Engineer: The target is a cupin domain-containing protein from Burkholderia: MTENSIPTTKPSDIFDLKTGIFNLLPKSGVVKVVNELPHEKNPIHFHENEETLLILEGSLKLYWQDQESELFVEAHPGEKIFLPKGIPHYSEAGDSGCFYLITDRFVE
The starting nanobody, numbered sequentially along its chain, is: EVQLQASGGGLVQAGGSLRLSCAASRSIRSFNFIGWYRQAPGKQRELVASILGDGSTMYPDSVKGRFAISRDNAENTVYLQMNSLKPEDTAVYYCNTWQAGGNTFWGQGTQVTVSS

Backbone model:
Amino acid sequence: MTENSIPTTKPSDIFDLKTGIFNLLPKSGVVKVVNELPHEKNPIHFHENEETLLILEGSLKLYWQDQESELFVEAHPGEKIFLPKGIPHYSEAGDSGCFYLITDRFVE
Amino acid sequence: EVQLQASGGGLVQAGGSLRLSCAASRSIRSFNFIGWYRQAPGKQRELVASILGDGSTMYPDSVKGRFAISRDNAENTVYLQMNSLKPEDTAVYYCNTWQAGGNTFWGQGTQVTVSS
Repeated sequence: MTENSIPTTKPSDIFDLKTGIFNLLPKSGVVKVVNELPHEKNPIHFHENEETLLILEGSLKLYWQDQESELFVEAHPGEKIFLPKGIPHYSEAGDSGCFYLITDRFVE
Repeated sequence: EVQLQASGGGLVQAGGSLRLSCAASRSIRSFNFIGWYRQAPGKQRELVASILGDGSTMYPDSVKGRFAISRDNAENTVYLQMNSLKPEDTAVYYCNTWQAGGNTFWGQGTQVTVSS
């Protein structure tokens, strides 16, 4: 309930779809494959389960609110975004769009 | 720029209900996100209900099925209906609005105390 309640990024050595899917498969949950056009935005939302995103092409900015401002992380190919459950957020694909994987882990 | 006034808190017995209101100083029709947060002493502020610009609502598991958010655009007011209250719901409750692209606004809190 502490320091892990905000989105973070983490490097990986994973750049291809097949390896990414196997790496992201949870014990219980799904992996989604997503392609977004340049500057495509999601509406503000949150998830009931934590998610991990792995960027394979392009880039993605993921935004959430702090008490006084919008904060964000940005991820590039081979990087992961860890998204804790319950954080309202939106994202925007970069100038070249974004191709990425999302794993959604069920509570164990 | 936007002022929010939360009200409706108080003391209630476990199992009871309470309705909070958040009045906005301006039209709420254009807000992408309106949310209710709570903060118990020594804990981080946590989201307990949200309503998006398209009217969809979201709740964390801890309150799902017990809390309901709604809004009245004509009255510029957002409501939080809290049912089946538990002592662990005791906290200061805050309302908040957020527009993508940087604007976030918070109301003053209202105390909710649930006795066992």
How does it sit?

Analyst: All structures and binding outcomes here are computed predictions, not measurements. The binder's CDR3 lies against the target's strands, with W98 among target I44, Y63, W64, Q65, E70, P88, H89 and Y90. Binder F33 touches the target's loop residues I44 and P88, while M58 rests on target F46. Binder Y37, N96 and T104 hydrogen-bond to target Q65, and binder K64 forms a salt bridge with target E48.

Engineer: Is F33Q, in CDR1, predicted to be the better binder?

Analyst: No, predicted worse. The ring lay against target I44 and P88, and glutamine yields no reliable pose. A polar amide probably suits that hydrophobic patch poorly.

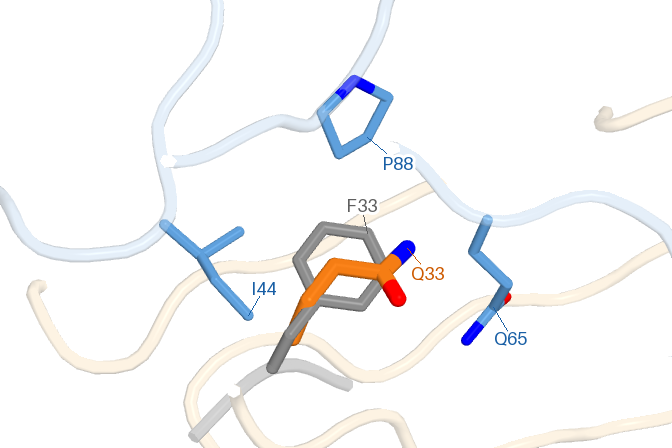
F33Q near target I44, Q65 and P88, with the old side chain gray, the new one orange and target residues blue. These views use one predicted model apiece and draw its polar contacts as dashes; only those that persist from model to model count as bonds in the text.

Engineer: Is F33W an upgrade?

Analyst: No, it's a predicted downgrade. Tryptophan still touches target I44 and P88, but binder K64 loses its salt bridge. The bigger ring may shift the fit, though the contacts leave that unclear.

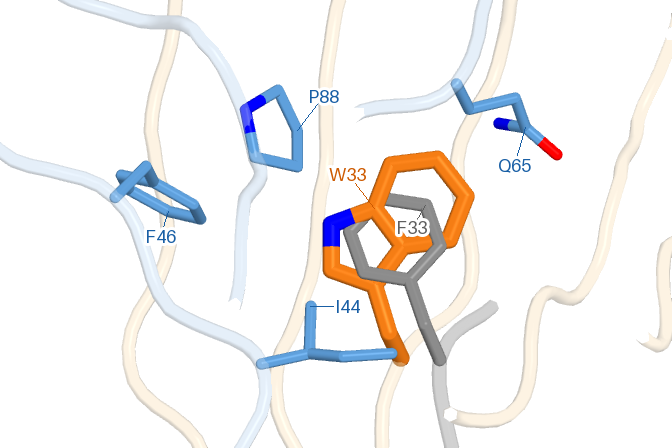
F33W with target I44, F46, Q65 and P88.

Engineer: Would M58Q, in CDR2, outcompete the starting design?

Analyst: Yes, it's predicted to. Glutamine keeps methionine's contact with target F46 and adds a hydrogen bond to its backbone, probably satisfying an exposed polar group. Binder P60 now meets F46, and D61's backbone bonds to target E48, although the K64 salt bridge goes. This becomes the best design so far.

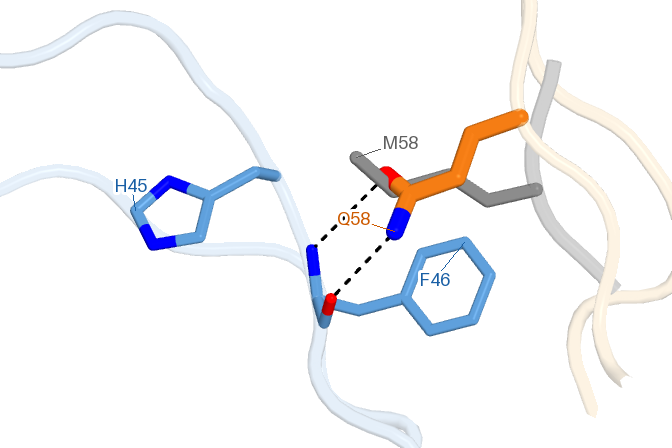
M58Q beside target H45 and F46.

Engineer: With Q58 kept, does W98N in CDR3 improve predicted binding?

Analyst: No, it's predicted to be far worse. Tryptophan spanned the target's strands and loops and hydrogen-bonded to its E70. Asparagine gives no dependable pose, presumably because it cannot cover that broad surface.

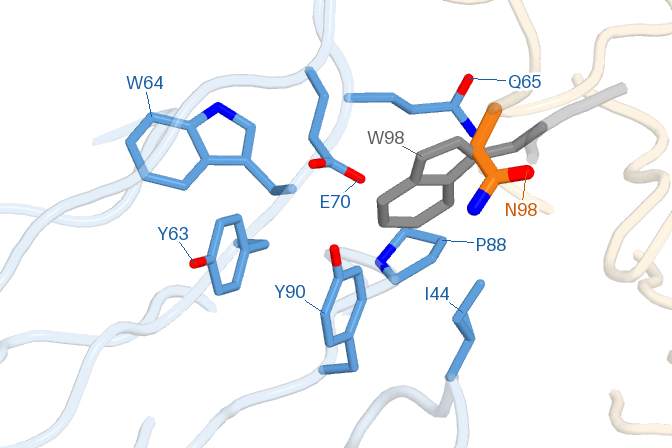
W98N, laid onto the earlier design's pose, amid target I44, Y63, W64, Q65, E70, P88 and Y90.

Engineer: Are Q99E and G101I together an upgrade in CDR3?

Analyst: No, a large predicted downgrade. Q99 grazed target E70, and G101's backbone bonded to target E70 and Y90; now no pose is trustworthy. Glutamate might repel E70, or isoleucine might distort the loop, but this candidate cannot separate the two.

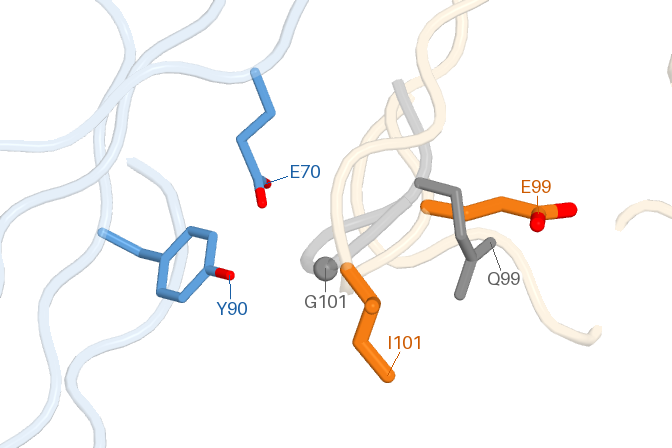
Q99E and G101I near target E70 and Y90.

Engineer: Would F33V outcompete the best design so far?

Analyst: No, it's expected to lose badly, and it has no convincing pose. Valine is hydrophobic but probably too short to span target I44 and P88 as phenylalanine does.

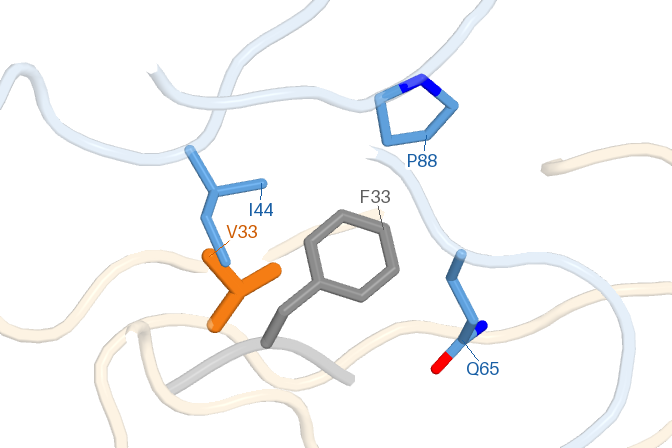
F33V with target I44, Q65 and P88.

Engineer: Is T104I, in CDR3, predicted to bind better?

Analyst: No, predicted comparable. Isoleucine gives up threonine's hydrogen bond to target Q65, keeps touching Q65, E68 and S69, and reaches E70. Binder G102 gains a backbone bond to E70, while P60 leaves target F46. Gains and losses may cancel, and threonine stays.

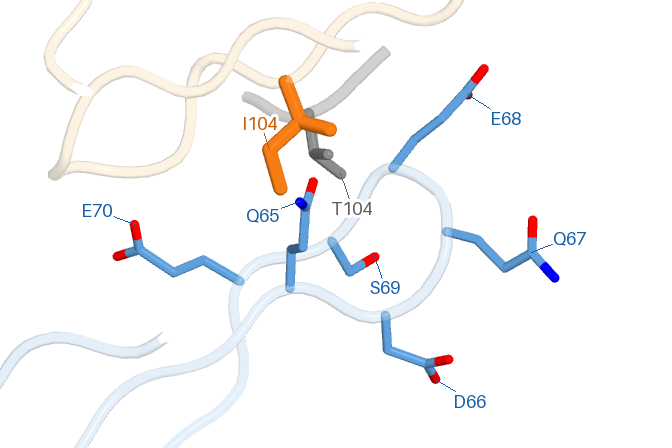
T104I along target Q65 through E70.

Engineer: Is T104L an upgrade, then?

Analyst: No, a predicted downgrade. Leucine also loses the Q65 bond and, unlike isoleucine, lets go of target E68. Its shape may fit less well, despite new contacts from binder Q44, R45 and G102 to target S5, Q67 and E70, respectively.

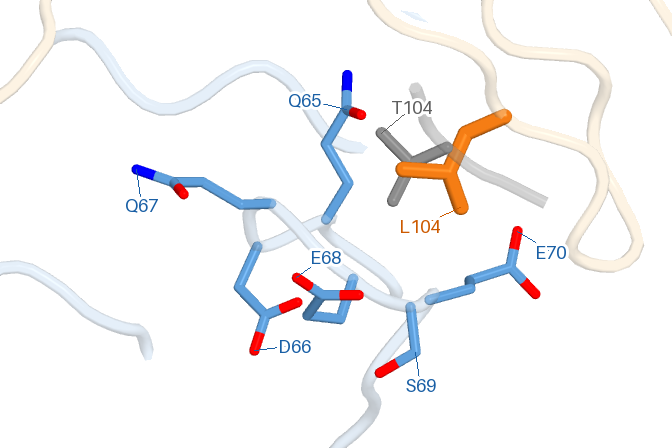
T104L along target Q65 through E70.

Engineer: Would S50G, in CDR2, outcompete the best design so far?

Analyst: Probably not; they're predicted to be evenly matched. Serine only brushed target F46, and glycine makes no lasting contact, so little seems at stake. Binder N32 and L52 pick up target I44 and H45 without evident benefit. Serine stays.

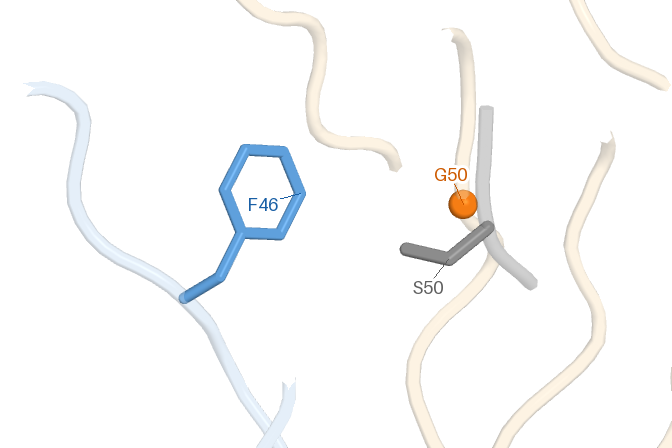
S50G near target F46.

Engineer: Is A100I, in CDR3, the better binder in the predictions?

Analyst: Yes, predicted better. Alanine touched target Y90 at this stage, while isoleucine reaches both Y90 and I44, plausibly burying more hydrophobic surface. Binder G101 loses its bond to Y90, and T104 trades its Q65 bond for bonds to the target backbone at D66 and Q67. I100 joins Q58 in the best design so far.

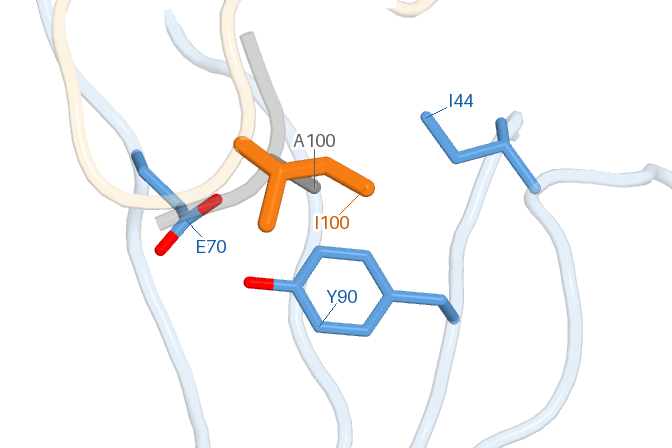
A100I with target I44, E70 and Y90.

Engineer: Is the CDR3 mutation G102H an upgrade on that?

Analyst: No, it's a sideways move in predicted binding. Glycine skimmed target S69 and E70, histidine skims only E70, and binder T104 loses its packing against S69. The ring seems to find little to hold, and glycine stays.

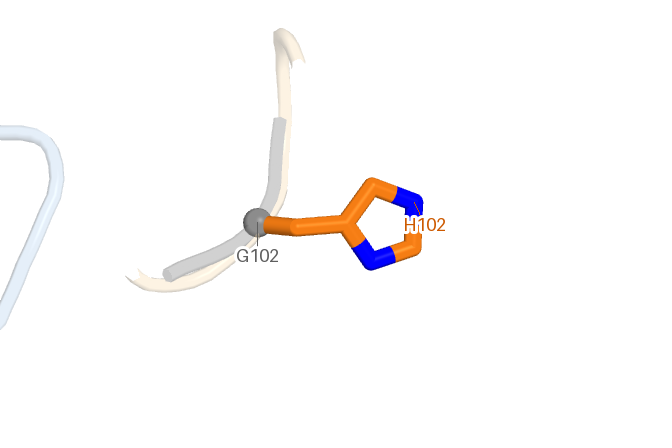
G102H, with no target residue close enough to be drawn.

Engineer: Would L52Y, in CDR2, outcompete the best design so far?

Analyst: Probably not; the predictions put them level. Leucine now rests on target I44, and tyrosine extends to H45 as well. That extra contact apparently adds little, so leucine remains.

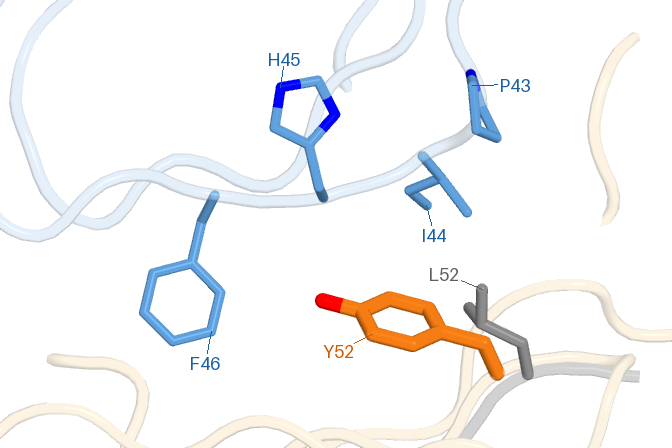
L52Y beside target P43, I44, H45 and F46.

Engineer: With I100 present, is F33V predicted to bind better?

Analyst: No, predicted far worse again. This time valine has a pose and touches target I44, but both it and binder L47 lose target P88. That supports the idea that this position needs reach.

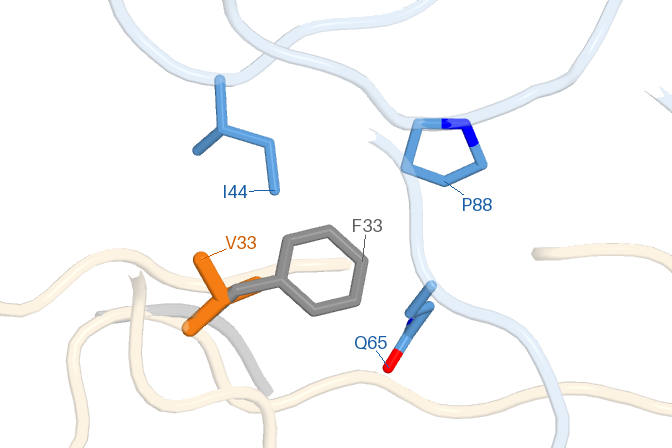
F33V in the I100 design, with target I44, Q65 and P88.

Engineer: Is T104P an upgrade?

Analyst: No, it's predicted to be a sideways move. Proline lies against target Q65, E68 and S69 but loses threonine's hydrogen bonds to the target backbone from D66 to S69. Binder Y37 also loses its Q65 bond. Either those bonds matter little or the packing compensates. Threonine is retained.

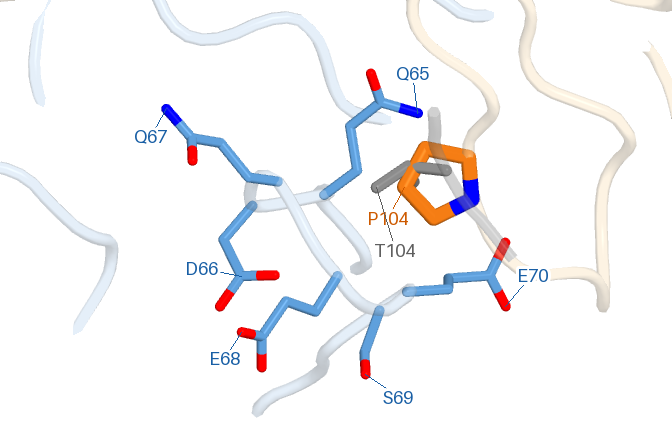
T104P along target Q65 through E70.

Engineer: Would F33E outcompete the best design so far?

Analyst: No, it's expected to lose by a wide margin, with no credible pose. Replacing the ring with a charge against target I44 and P88 likely sacrifices packing and makes shedding water costly.

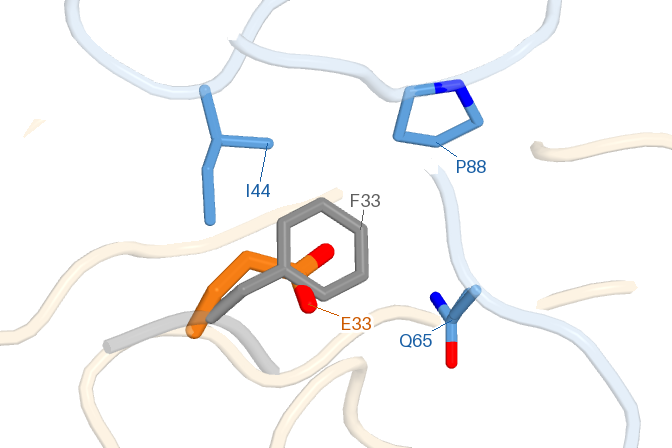
F33E, laid onto the earlier design's pose, with target I44, Q65 and P88.

Engineer: Is Q58N predicted to be the better binder?

Analyst: No, predicted far worse. Asparagine still touches target F46 but loses the hydrogen bond to its backbone. Its amide, on a chain one carbon shorter, probably cannot reach.

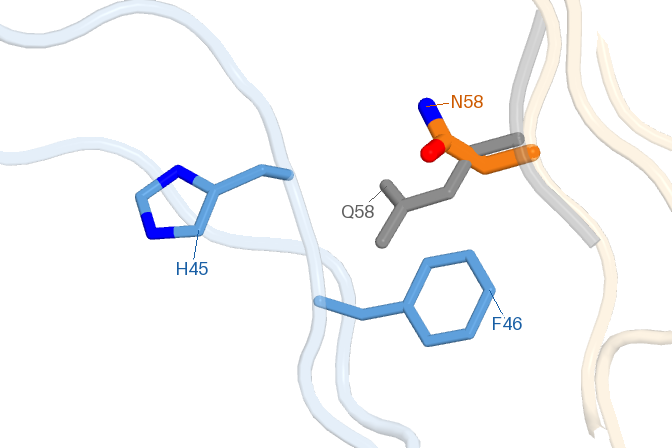
Q58N beside target H45 and F46.

Engineer: Are N32D in CDR1 and T104G together an upgrade?

Analyst: Yes, a predicted upgrade, and both are kept. Position 32 only grazes target I44, before and after. Glycine drops threonine's side-chain contacts but keeps the backbone-to-backbone bond with target E68, while binder Y37 loses its Q65 bond. The contacts don't explain the gain, and neither mutation can be credited alone.

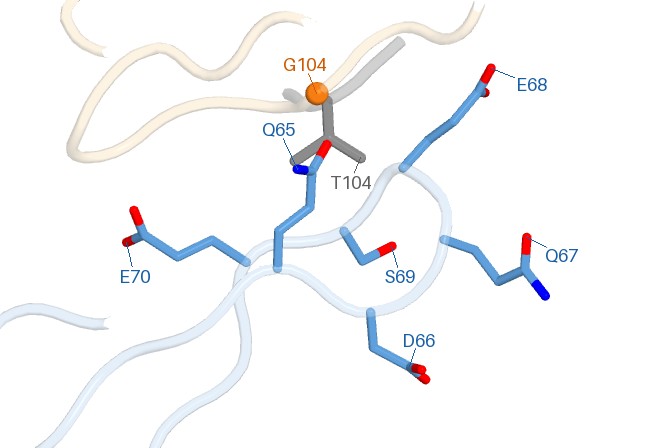
T104G along target Q65 through E70.

Engineer: Which design comes out best overall?

Analyst: The one carrying N32D, M58Q, A100I and T104G. It is predicted to bind far better than the start, with a confidently modelled interface. Its sequence is: EVQLQASGGGLVQAGGSLRLSCAASRSIRSFDFIGWYRQAPGKQRELVASILGDGSTQYPDSVKGRFAISRDNAENTVYLQMNSLKPEDTAVYYCNTWQIGGNGFWGQGTQVTVSS

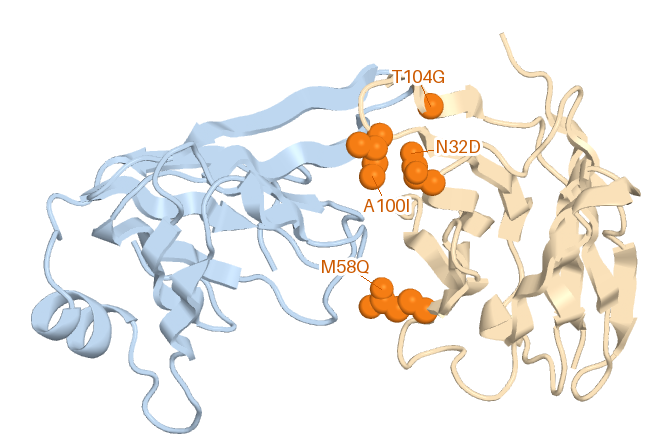
The whole final complex, target pale blue and binder pale orange, with side chains that differ from the start as orange spheres.

Engineer: What does this target want from a binder?

Analyst: The predictions favor hydrophobic cover over target I44, P88 and Y90. That means a broad aromatic at binder 98, where tryptophan also bonds to target E70, phenylalanine at 33, and a larger hydrophobe such as isoleucine at 100. At binder 58 they favor glutamine, long enough to lie against target F46 and bond to its backbone.

Around that core, the final model has binder N96 bonding to target Q65, and backbone bonds involving binder G101 with target E70 and G104 with E68. The framework contributes too: L47 and P60 meet target F46, W106 bonds to the backbone of target Q67, and D61's backbone bonds to target E48 despite their like charges. The substitutions tried at binder 50, 52 and 102 make little predicted difference, and 104 tolerates several residues, though leucine fares worse.

The predictions argue against smaller, polar, charged or bulkier replacements for F33, against asparagine at 58 or 98, and against combining Q99E with G101I.